The binder covers a patch of strand and loop on its target, a cupin type-2 domain-containing protein from Actinomycetota. Near the target's N-terminus, the patch offers charged side chains, prolines and threonines. Near the C-terminus, a loop presents a largely hydrophobic run of tyrosine, valine, proline and tryptophan.

Target sequence: MAVIHADDARRSETPGGVMTTLASPTQGGASRALWKVEAKPGAEGPVHDFDVEQVWSWVAGAATVELGGERFEVTAGDTVVMPARTVRRVLADPATGYTAVVTAAAGARAFAADGTEYGVPPWIA

The starting design, a 66-residue minibinder: SLEEEEEIYLRGMRIFIKEFEAFLEKQGLSEEEKEKRLEKYKKPSREVFEAYMKVLREKEEEKKKQ

Here is the predicted structure of the unmutated complex.
């Protein structure tokens, strides 16, 4: 239908960063979720996974990604495809933090490292 | 089922709220400041839940018409 203006974007505060919903089922009726992650320098994201694939694209800063037992560095311009059911943790660069844009299928459900289901996070809903 | 989706969402919402509350405890805030920040977090959470369930109900109704 129409433009989803930045002033209308829903923001969700989390310990690992601020999530801004750009499009989702509740933001524009989208069949996919698209959100922005802004993490402060040194912010440590949780160890978790999702039941569907996520695609992460970094637009500023840097991070260390732990994904499926692998560990690697990313900077602005880099993209990581995180497969479904693959444990991950994103660690913000201690000097810069990061900004990334992320997408997943609508209704994506999050799980803690111990298997506890978080359900659909508010930035994906 | 819609009932299952609602239960899963509500359980997850409670977990996110509990984790945010634990995060606030680590901030060294007064009880008043924690309550203020927590309420500011909870209200949007309830609004998102209601919006999401409305989307799911509307999708279910559209399926029945097809």
């Amino acid at each position: 239908m129409a433009v989803i203006h930045a002033d209308d974007a829903r923001r969700s505060e989390t310990p690992g960063g601020v999530m801004t919903t750009l499009a989702s089922p509740t933001q524009g009726g989208a069949s996919r979720a698209l959100w922005k992650v802004e993490a402060k320098p040194g912010a440590e994201g949780p160890v978790h996974d999702f039941d569907v694939e996520q695609v992460w694209s970094w637009v500023a800063g840097a991070a260390t990604v732990e994904l499926g037992g692998e560990r690697f560095e990313v900077t602005a311009g880099d993209t990581v495809v995180m497969p479904a059911r693959t444990v991950r943790r994103v660690l913000a660069d201690p000097a810069t933090g990061y900004t990334a844009v992320v997408t997943a299928a609508a209704g994506a459900r999050a799980f803690a490292a111990d298997g506890t289901e978080y359900g659909v996070p508010p930035w994906i809903a | 089922s819609l009932e299952e989706e609602e239960e899963i969402y509500l359980r997850g919402m409670r977990i996110f709220i509990k984790e945010f509350e634990a995060f606030l405890e680590k901030q060294g805030l007064s009880e008043e400041e924690k309550e203020k920040r927590l309420e500011k977090y909870k209200k949007p959470s309830r609004e998102v839940f209601e919006a999401y369930m409305k989307v799911l109900r509307e999708k279910e109704e559209e399926k029945k018409k097809q």

None of these binders has been made or tested, so structures and outcomes alike are computed rather than measured.

At the start, binder helix 1 lays Tyr9, Ile15, Phe16 and Glu19 along the target's C-terminal loop, while its Phe23 meets target Pro15. Helix 2 contributes Val48, Ala51, Tyr52 and Val55, which together cover target Arg10, Pro25, Thr26 and part of the same loop. This design is our first lead, and each mutant is built on the current lead.

## Mutant 1: I8E, F16W, A51Y

Introducing I8E, F16W and A51Y sharply lowers predicted affinity. In the current lead, Phe16 rests against target Tyr118, Pro121, Pro122 and Trp123, Ala51 meets target Thr26, and Ile8 only grazes the loop. The mutant cannot be placed reliably. Crowding by the larger rings is plausible, but no single edit can be blamed.

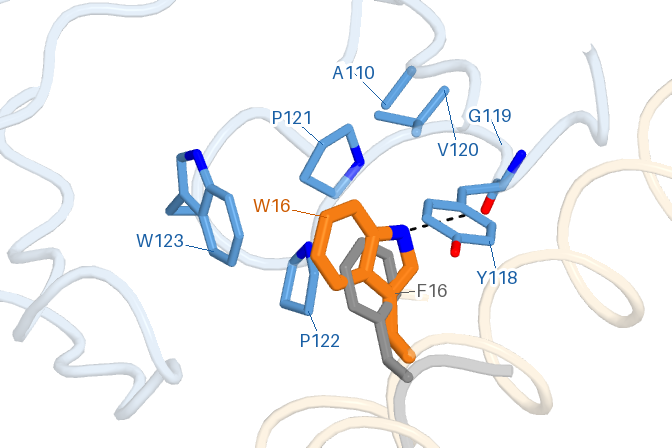
F16W near target Tyr118 and Pro121 to Trp123, with the old side chain gray, the new one orange and target residues blue. These views use one predicted model apiece and draw its polar contacts as dashes; the text counts only contacts that most of the models share.

## Mutant 2: I8F, V48A, A51F

Compared with the current lead, the I8F, V48A, A51F mutant is predicted to bind far worse. It shortens binder Val48, which lies against target Arg10 and Pro122, and adds rings at 8 and 51. No dependable model of the complex emerges, so lost packing and excess bulk remain conjectures.

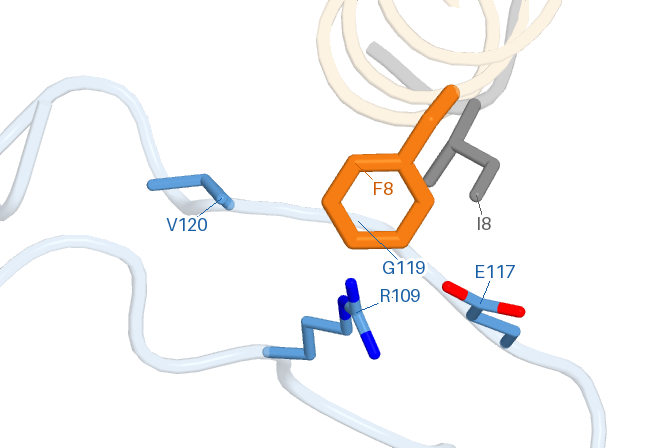
I8F beside target Arg109, Glu117, Gly119 and Val120.

## Mutant 3: G12W, M13Y, F23V

The computed affinity of the G12W, M13Y, F23V mutant comes out far behind. Binder Gly12 skims target Tyr118, so tryptophan may not fit there, and valine may fall short of target Pro15. Binder Met13 has no lasting contact to lose. The mutant's position on the target is uncertain.

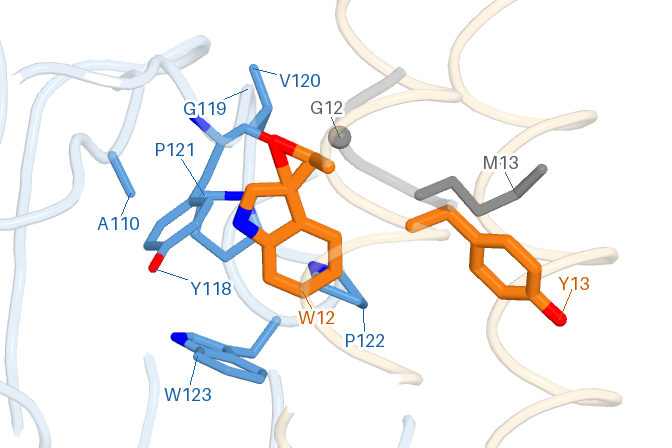
G12W and M13Y near the target loop from Tyr118 to Trp123.

## Mutant 4: F16Y, F23M, A51E

With F16Y, F23M and A51E in place, the target is predicted to be engaged less well. These edits alter the side chains facing the target's Pro121–Pro122 pair, Pro15 and Thr26, respectively. Without a trustworthy bound structure, contacts cannot explain the loss.

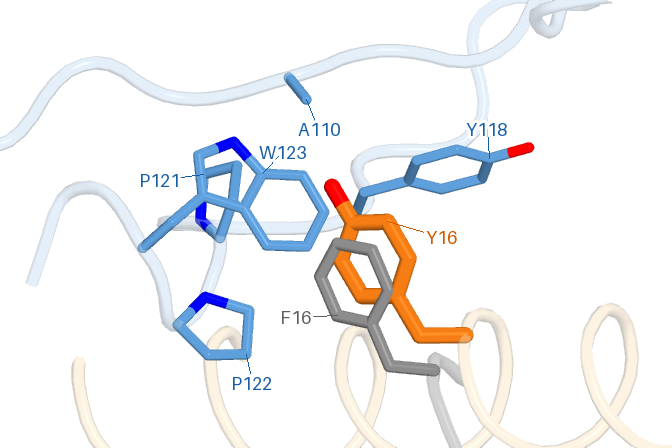
F16Y beside target Tyr118, Pro121, Pro122 and Trp123.

## Mutant 5: Y9D, F16E, F20I

Introducing Y9D, F16E and F20I greatly lowers modelled affinity. Binder Tyr9 covers target Val120 and Ala125, and binder Phe16 covers the proline pair, whereas binder Phe20 just brushes target Glu13. The new contacts are unresolved, but burying carboxylates against nonpolar surface is probably costly.

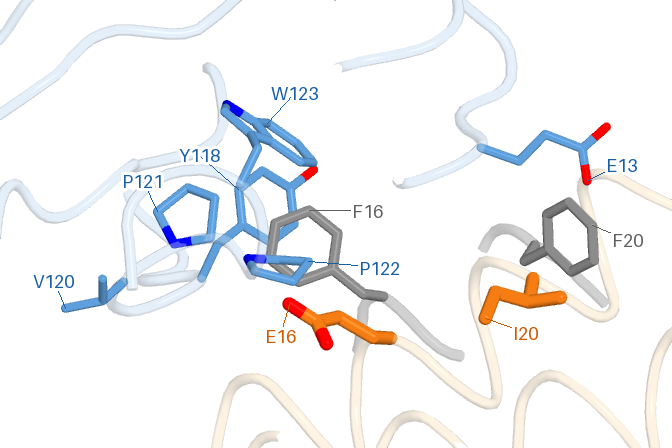
F16E and F20I, laid onto the earlier design's pose, near target Glu13, Tyr118 and Val120 to Trp123.

## Mutant 6: G12M, E19A, Y41F

Predicted binding of the G12M, E19A, Y41F mutant is judged worse. Alanine cannot make binder Glu19's hydrogen bond to target Tyr118, methionine adds bulk near that ring, and binder position 41 loses a hydroxyl near target Glu13. Any of these might matter, but no clear binding mode is found.

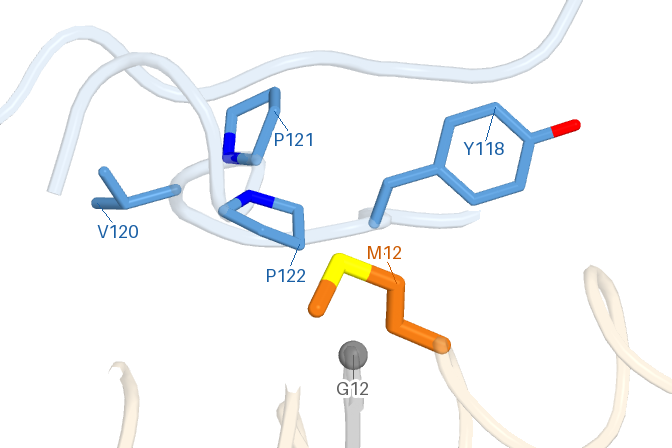
G12M near target Tyr118, Val120, Pro121 and Pro122.

## Mutant 7: Y9Q

The predicted affinity of the Y9Q mutant comes out ahead. Tyrosine at this helix 1 position leans on target Val120 and Ala125. Glutamine gives up Ala125 but stays against Val120 and hydrogen-bonds to its backbone, which likely explains the gain. Notice that even a hydrophobic loop offers polar partners in its main chain. Y9Q is carried forward.

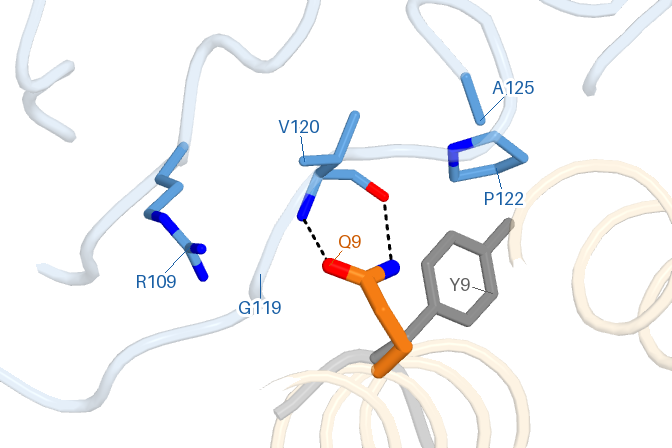
Y9Q beside target Gly119, Val120 and Ala125.

## Mutant 8: I15L, E19S, V55I

With I15L, E19S and V55I, modelled binding is about as good as the current lead's. Leucine still meets target Tyr118, and isoleucine still meets target Pro25 and Thr26. Serine loses binder Glu19's hydrogen bond to target Tyr118, suggesting that this bond is dispensable. The edits are not kept.

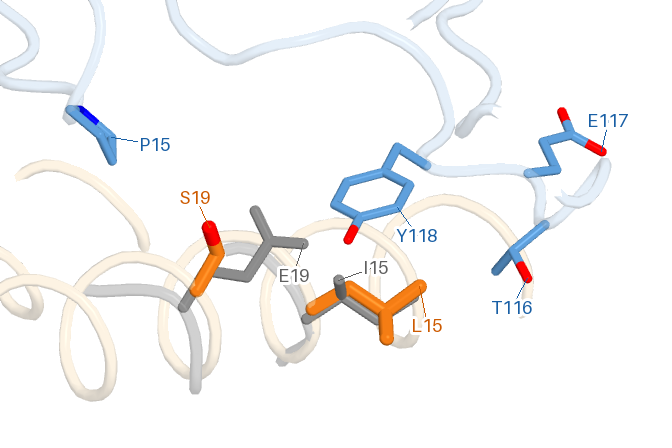
I15L and E19S near target Pro15 and Tyr118.

## Mutant 9: I15H

Introducing I15H leaves predicted affinity about the same. Histidine, like isoleucine, lies against target Tyr118. Binder Arg11 and Tyr41 gain hydrogen bonds to the target backbone at Glu117 and Glu13, but binder Phe16 and Glu19 lose hold of target Tyr118. Gains and losses may cancel, and the current lead stays.

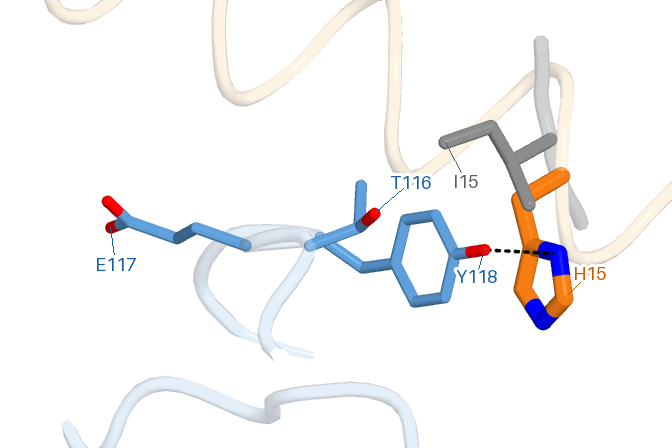
I15H beside target Thr116, Glu117 and Tyr118.

## Mutant 10: R11Q, F20I, V48T

The R11Q, F20I, V48T mutant is predicted to bind worse than the current lead. Binder Gln11 finds no stable partner, position 20 shifts from target Glu13 to Pro15, and Thr48 keeps valine's contacts. Binder Phe16, although unedited, comes away from target Tyr118, Pro121 and Pro122, a likely source of the loss.

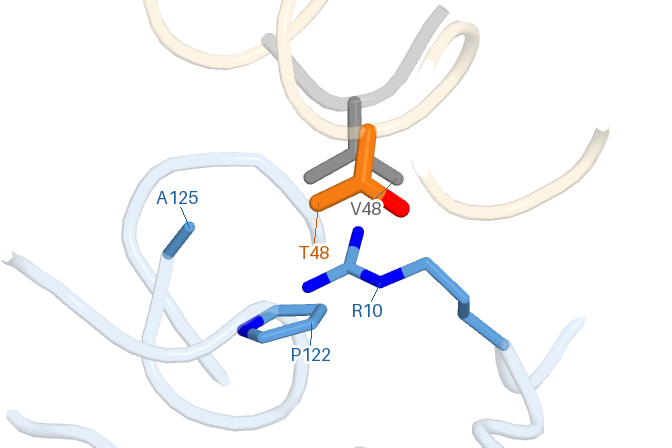
V48T near target Arg10, Pro122 and Ala125.

## Mutant 11: F16Y

The computed affinity of the F16Y mutant comes out about even. Both rings touch target Tyr118, Pro121, Pro122 and Trp123, so the added hydroxyl appears tolerated without contributing much. The current lead is unchanged.

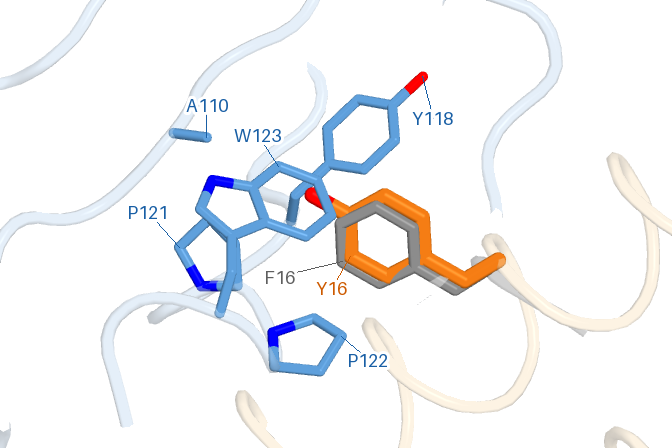
F16Y among target Ala110, Tyr118 and Pro121 to Trp123.

## Mutant 12: F23M, P44Q, A51E

With F23M, P44Q and A51E in place, the target is predicted to be engaged better. Flexible methionine spans target Glu13, Thr14 and Pro15, where phenylalanine reaches only Pro15. On helix 2, glutamine replaces a proline with no steady partner and hydrogen-bonds to the backbone of target Arg11. Binder Glu51 stays on target Thr26 and adds a salt bridge to target Arg10.

All three edits are carried forward, though their shares cannot be separated. Two also appear in mutant 4, so the surrounding sequence evidently matters.

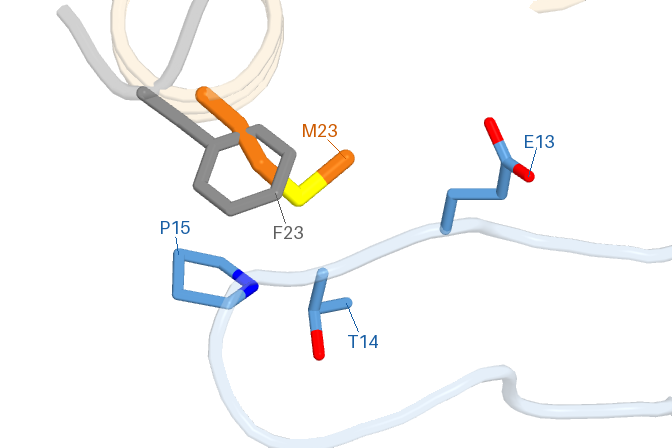
F23M beside target Glu13, Thr14 and Pro15.

## Mutant 13: I15H, F16Y, K36R

Introducing I15H, F16Y and K36R raises predicted affinity. Binder His15 holds target Tyr118, while binder Tyr16 leaves it and retains target Pro121 to Trp123. Binder Arg11 now touches target Tyr118 and bonds to the backbone of target Glu117, and binder Gln9 reaches target Gly119. These gains may outweigh the loss of binder Glu19's hydrogen bond.

Binder Arg36 makes no lasting contact. The other two edits are each neutral in an earlier lead, so the benefit may depend on combination. All three are kept.

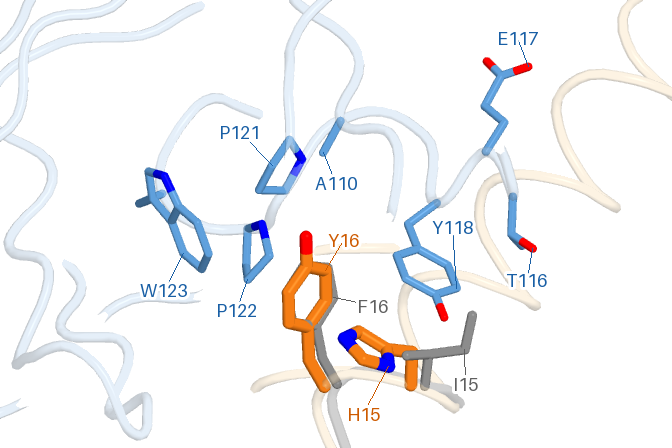
F16Y and I15H near target Glu117, Tyr118 and Pro121 to Trp123.

## Mutant 14: G12M, H15N, M23F

Modelled binding of the G12M, H15N, M23F mutant is judged far worse. Methionine at 12 adds contacts from target Tyr118 to Pro121, but asparagine loses Tyr118, as does binder Arg11, and phenylalanine retains only target Pro15. New contacts need not help: the bulk at 12 may displace its neighbours.

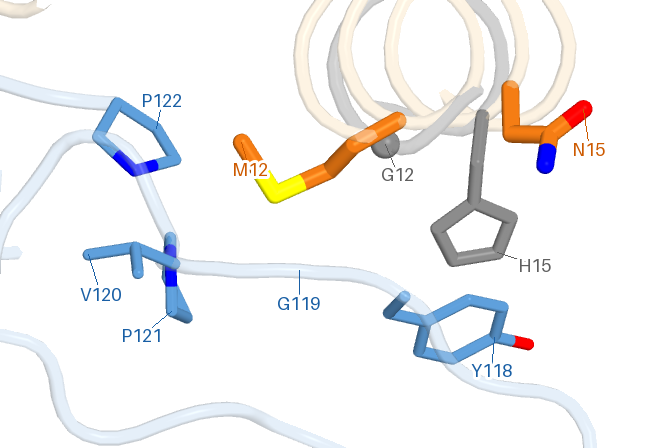
G12M and H15N along target Tyr118 to Pro122.

## Mutant 15: I8Q, H15I, E51H

The predicted affinity of the I8Q, H15I, E51H mutant falls behind. Binder Gln8 gains a hydrogen bond to the backbone of target Glu117, but binder Arg11 loses its own. Histidine at 51 keeps target Thr26 but forfeits the salt bridge to target Arg10. Either loss could contribute.

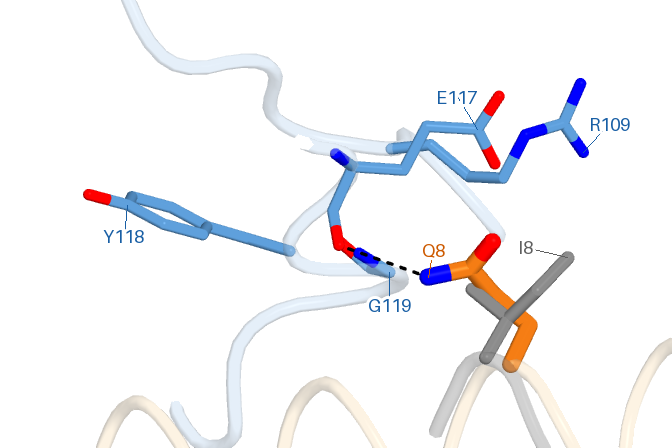
I8Q near target Arg109 and Glu117 to Gly119.

## Mutant 16: H15I

With H15I alone, the target is expected to be engaged less well. Isoleucine still touches target Tyr118, and binder Tyr16 regains it. However, binder Arg11 lets go of target Glu117 and Tyr118, and binder Gln9 of target Gly119. In this background, histidine seems to help by supporting its neighbours' contacts.

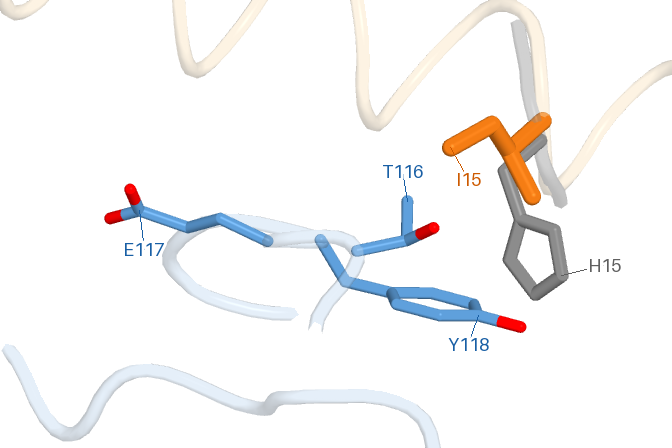
H15I beside target Thr116, Glu117 and Tyr118.

## Mutant 17: E19Y

Introducing E19Y lowers computed affinity. Tyrosine keeps glutamate's contact with target Pro15 and adds target Thr14, while binder Gln9 loses target Gly119. This small exchange does not clearly explain the result.

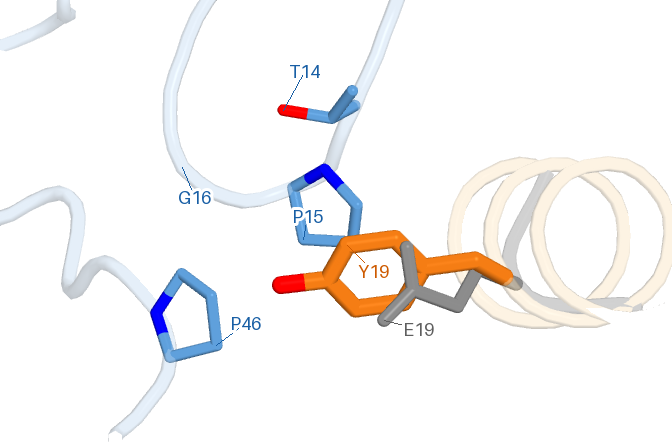
E19Y near target Thr14, Pro15, Gly16 and Pro46.

## Mutant 18: R11K, Y16M, E19Y

Predicted binding of the R11K, Y16M, E19Y mutant is roughly equivalent to the current lead's. Lysine loses arginine's contacts, methionine covers target Tyr118 and Pro121 but not Pro122 or Trp123, and tyrosine at 19 turns toward target Pro46 and Tyr118. Binder His15 takes over the bond to the backbone of target Glu117, perhaps compensating. The edits are not kept.

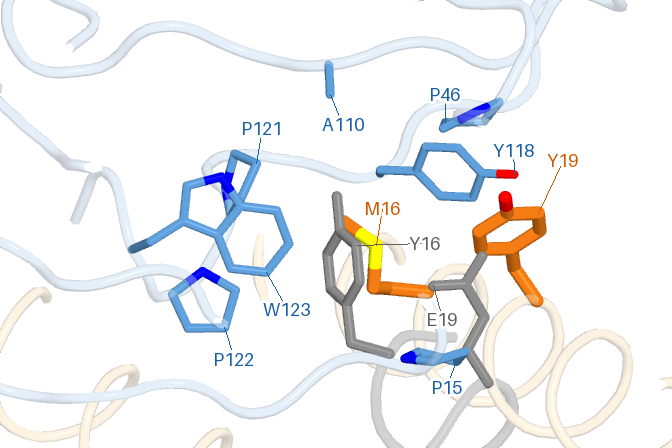
Y16M and E19Y near target Pro15, Pro46, Tyr118 and Pro121.

## What the target wants

The best design is mutant 13, which carries Y9Q, I15H, F16Y, F23M, K36R, P44Q and A51E. It is predicted to bind far better than the start, with a confidently modelled interface.

Final sequence: SLEEEEEIQLRGMRHYIKEFEAMLEKQGLSEEEKERRLEKYKKQSREVFEEYMKVLREKEEEKKKQ

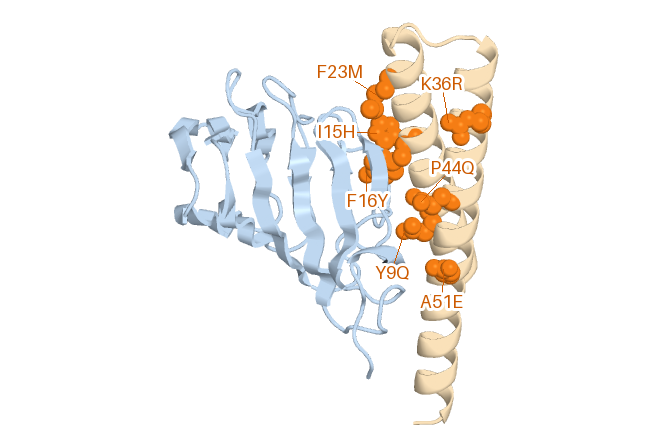
The final complex, with the target pale blue, the binder pale orange and side chains that differ from the start as orange spheres.

Along the target's C-terminal loop, the predictions favor packing combined with hydrogen bonds to the backbone. The best-supported binder choices are Gln9, bonded to target Val120, and, in the final background, His15 against target Tyr118. Binder Arg11 adds a backbone bond. Phenylalanine or tyrosine at 16 suits the target's proline pair, and methionine is tolerated in one combination.

On the N-terminal side, they favor a trio of binder residues: flexible Met23, hydrogen-bonding Gln44, and acidic Glu51 opposite target Arg10. Binder Val48, Tyr52 and Val55 supply nonpolar packing around them.

The predictions disfavor tyrosine at binder position 19 on its own. They also argue against bulk at 12, large aromatics at 51, acids at 9 or 16, tryptophan at 16, and smaller or more polar residues at 48, although these warnings all come from mutants with several edits.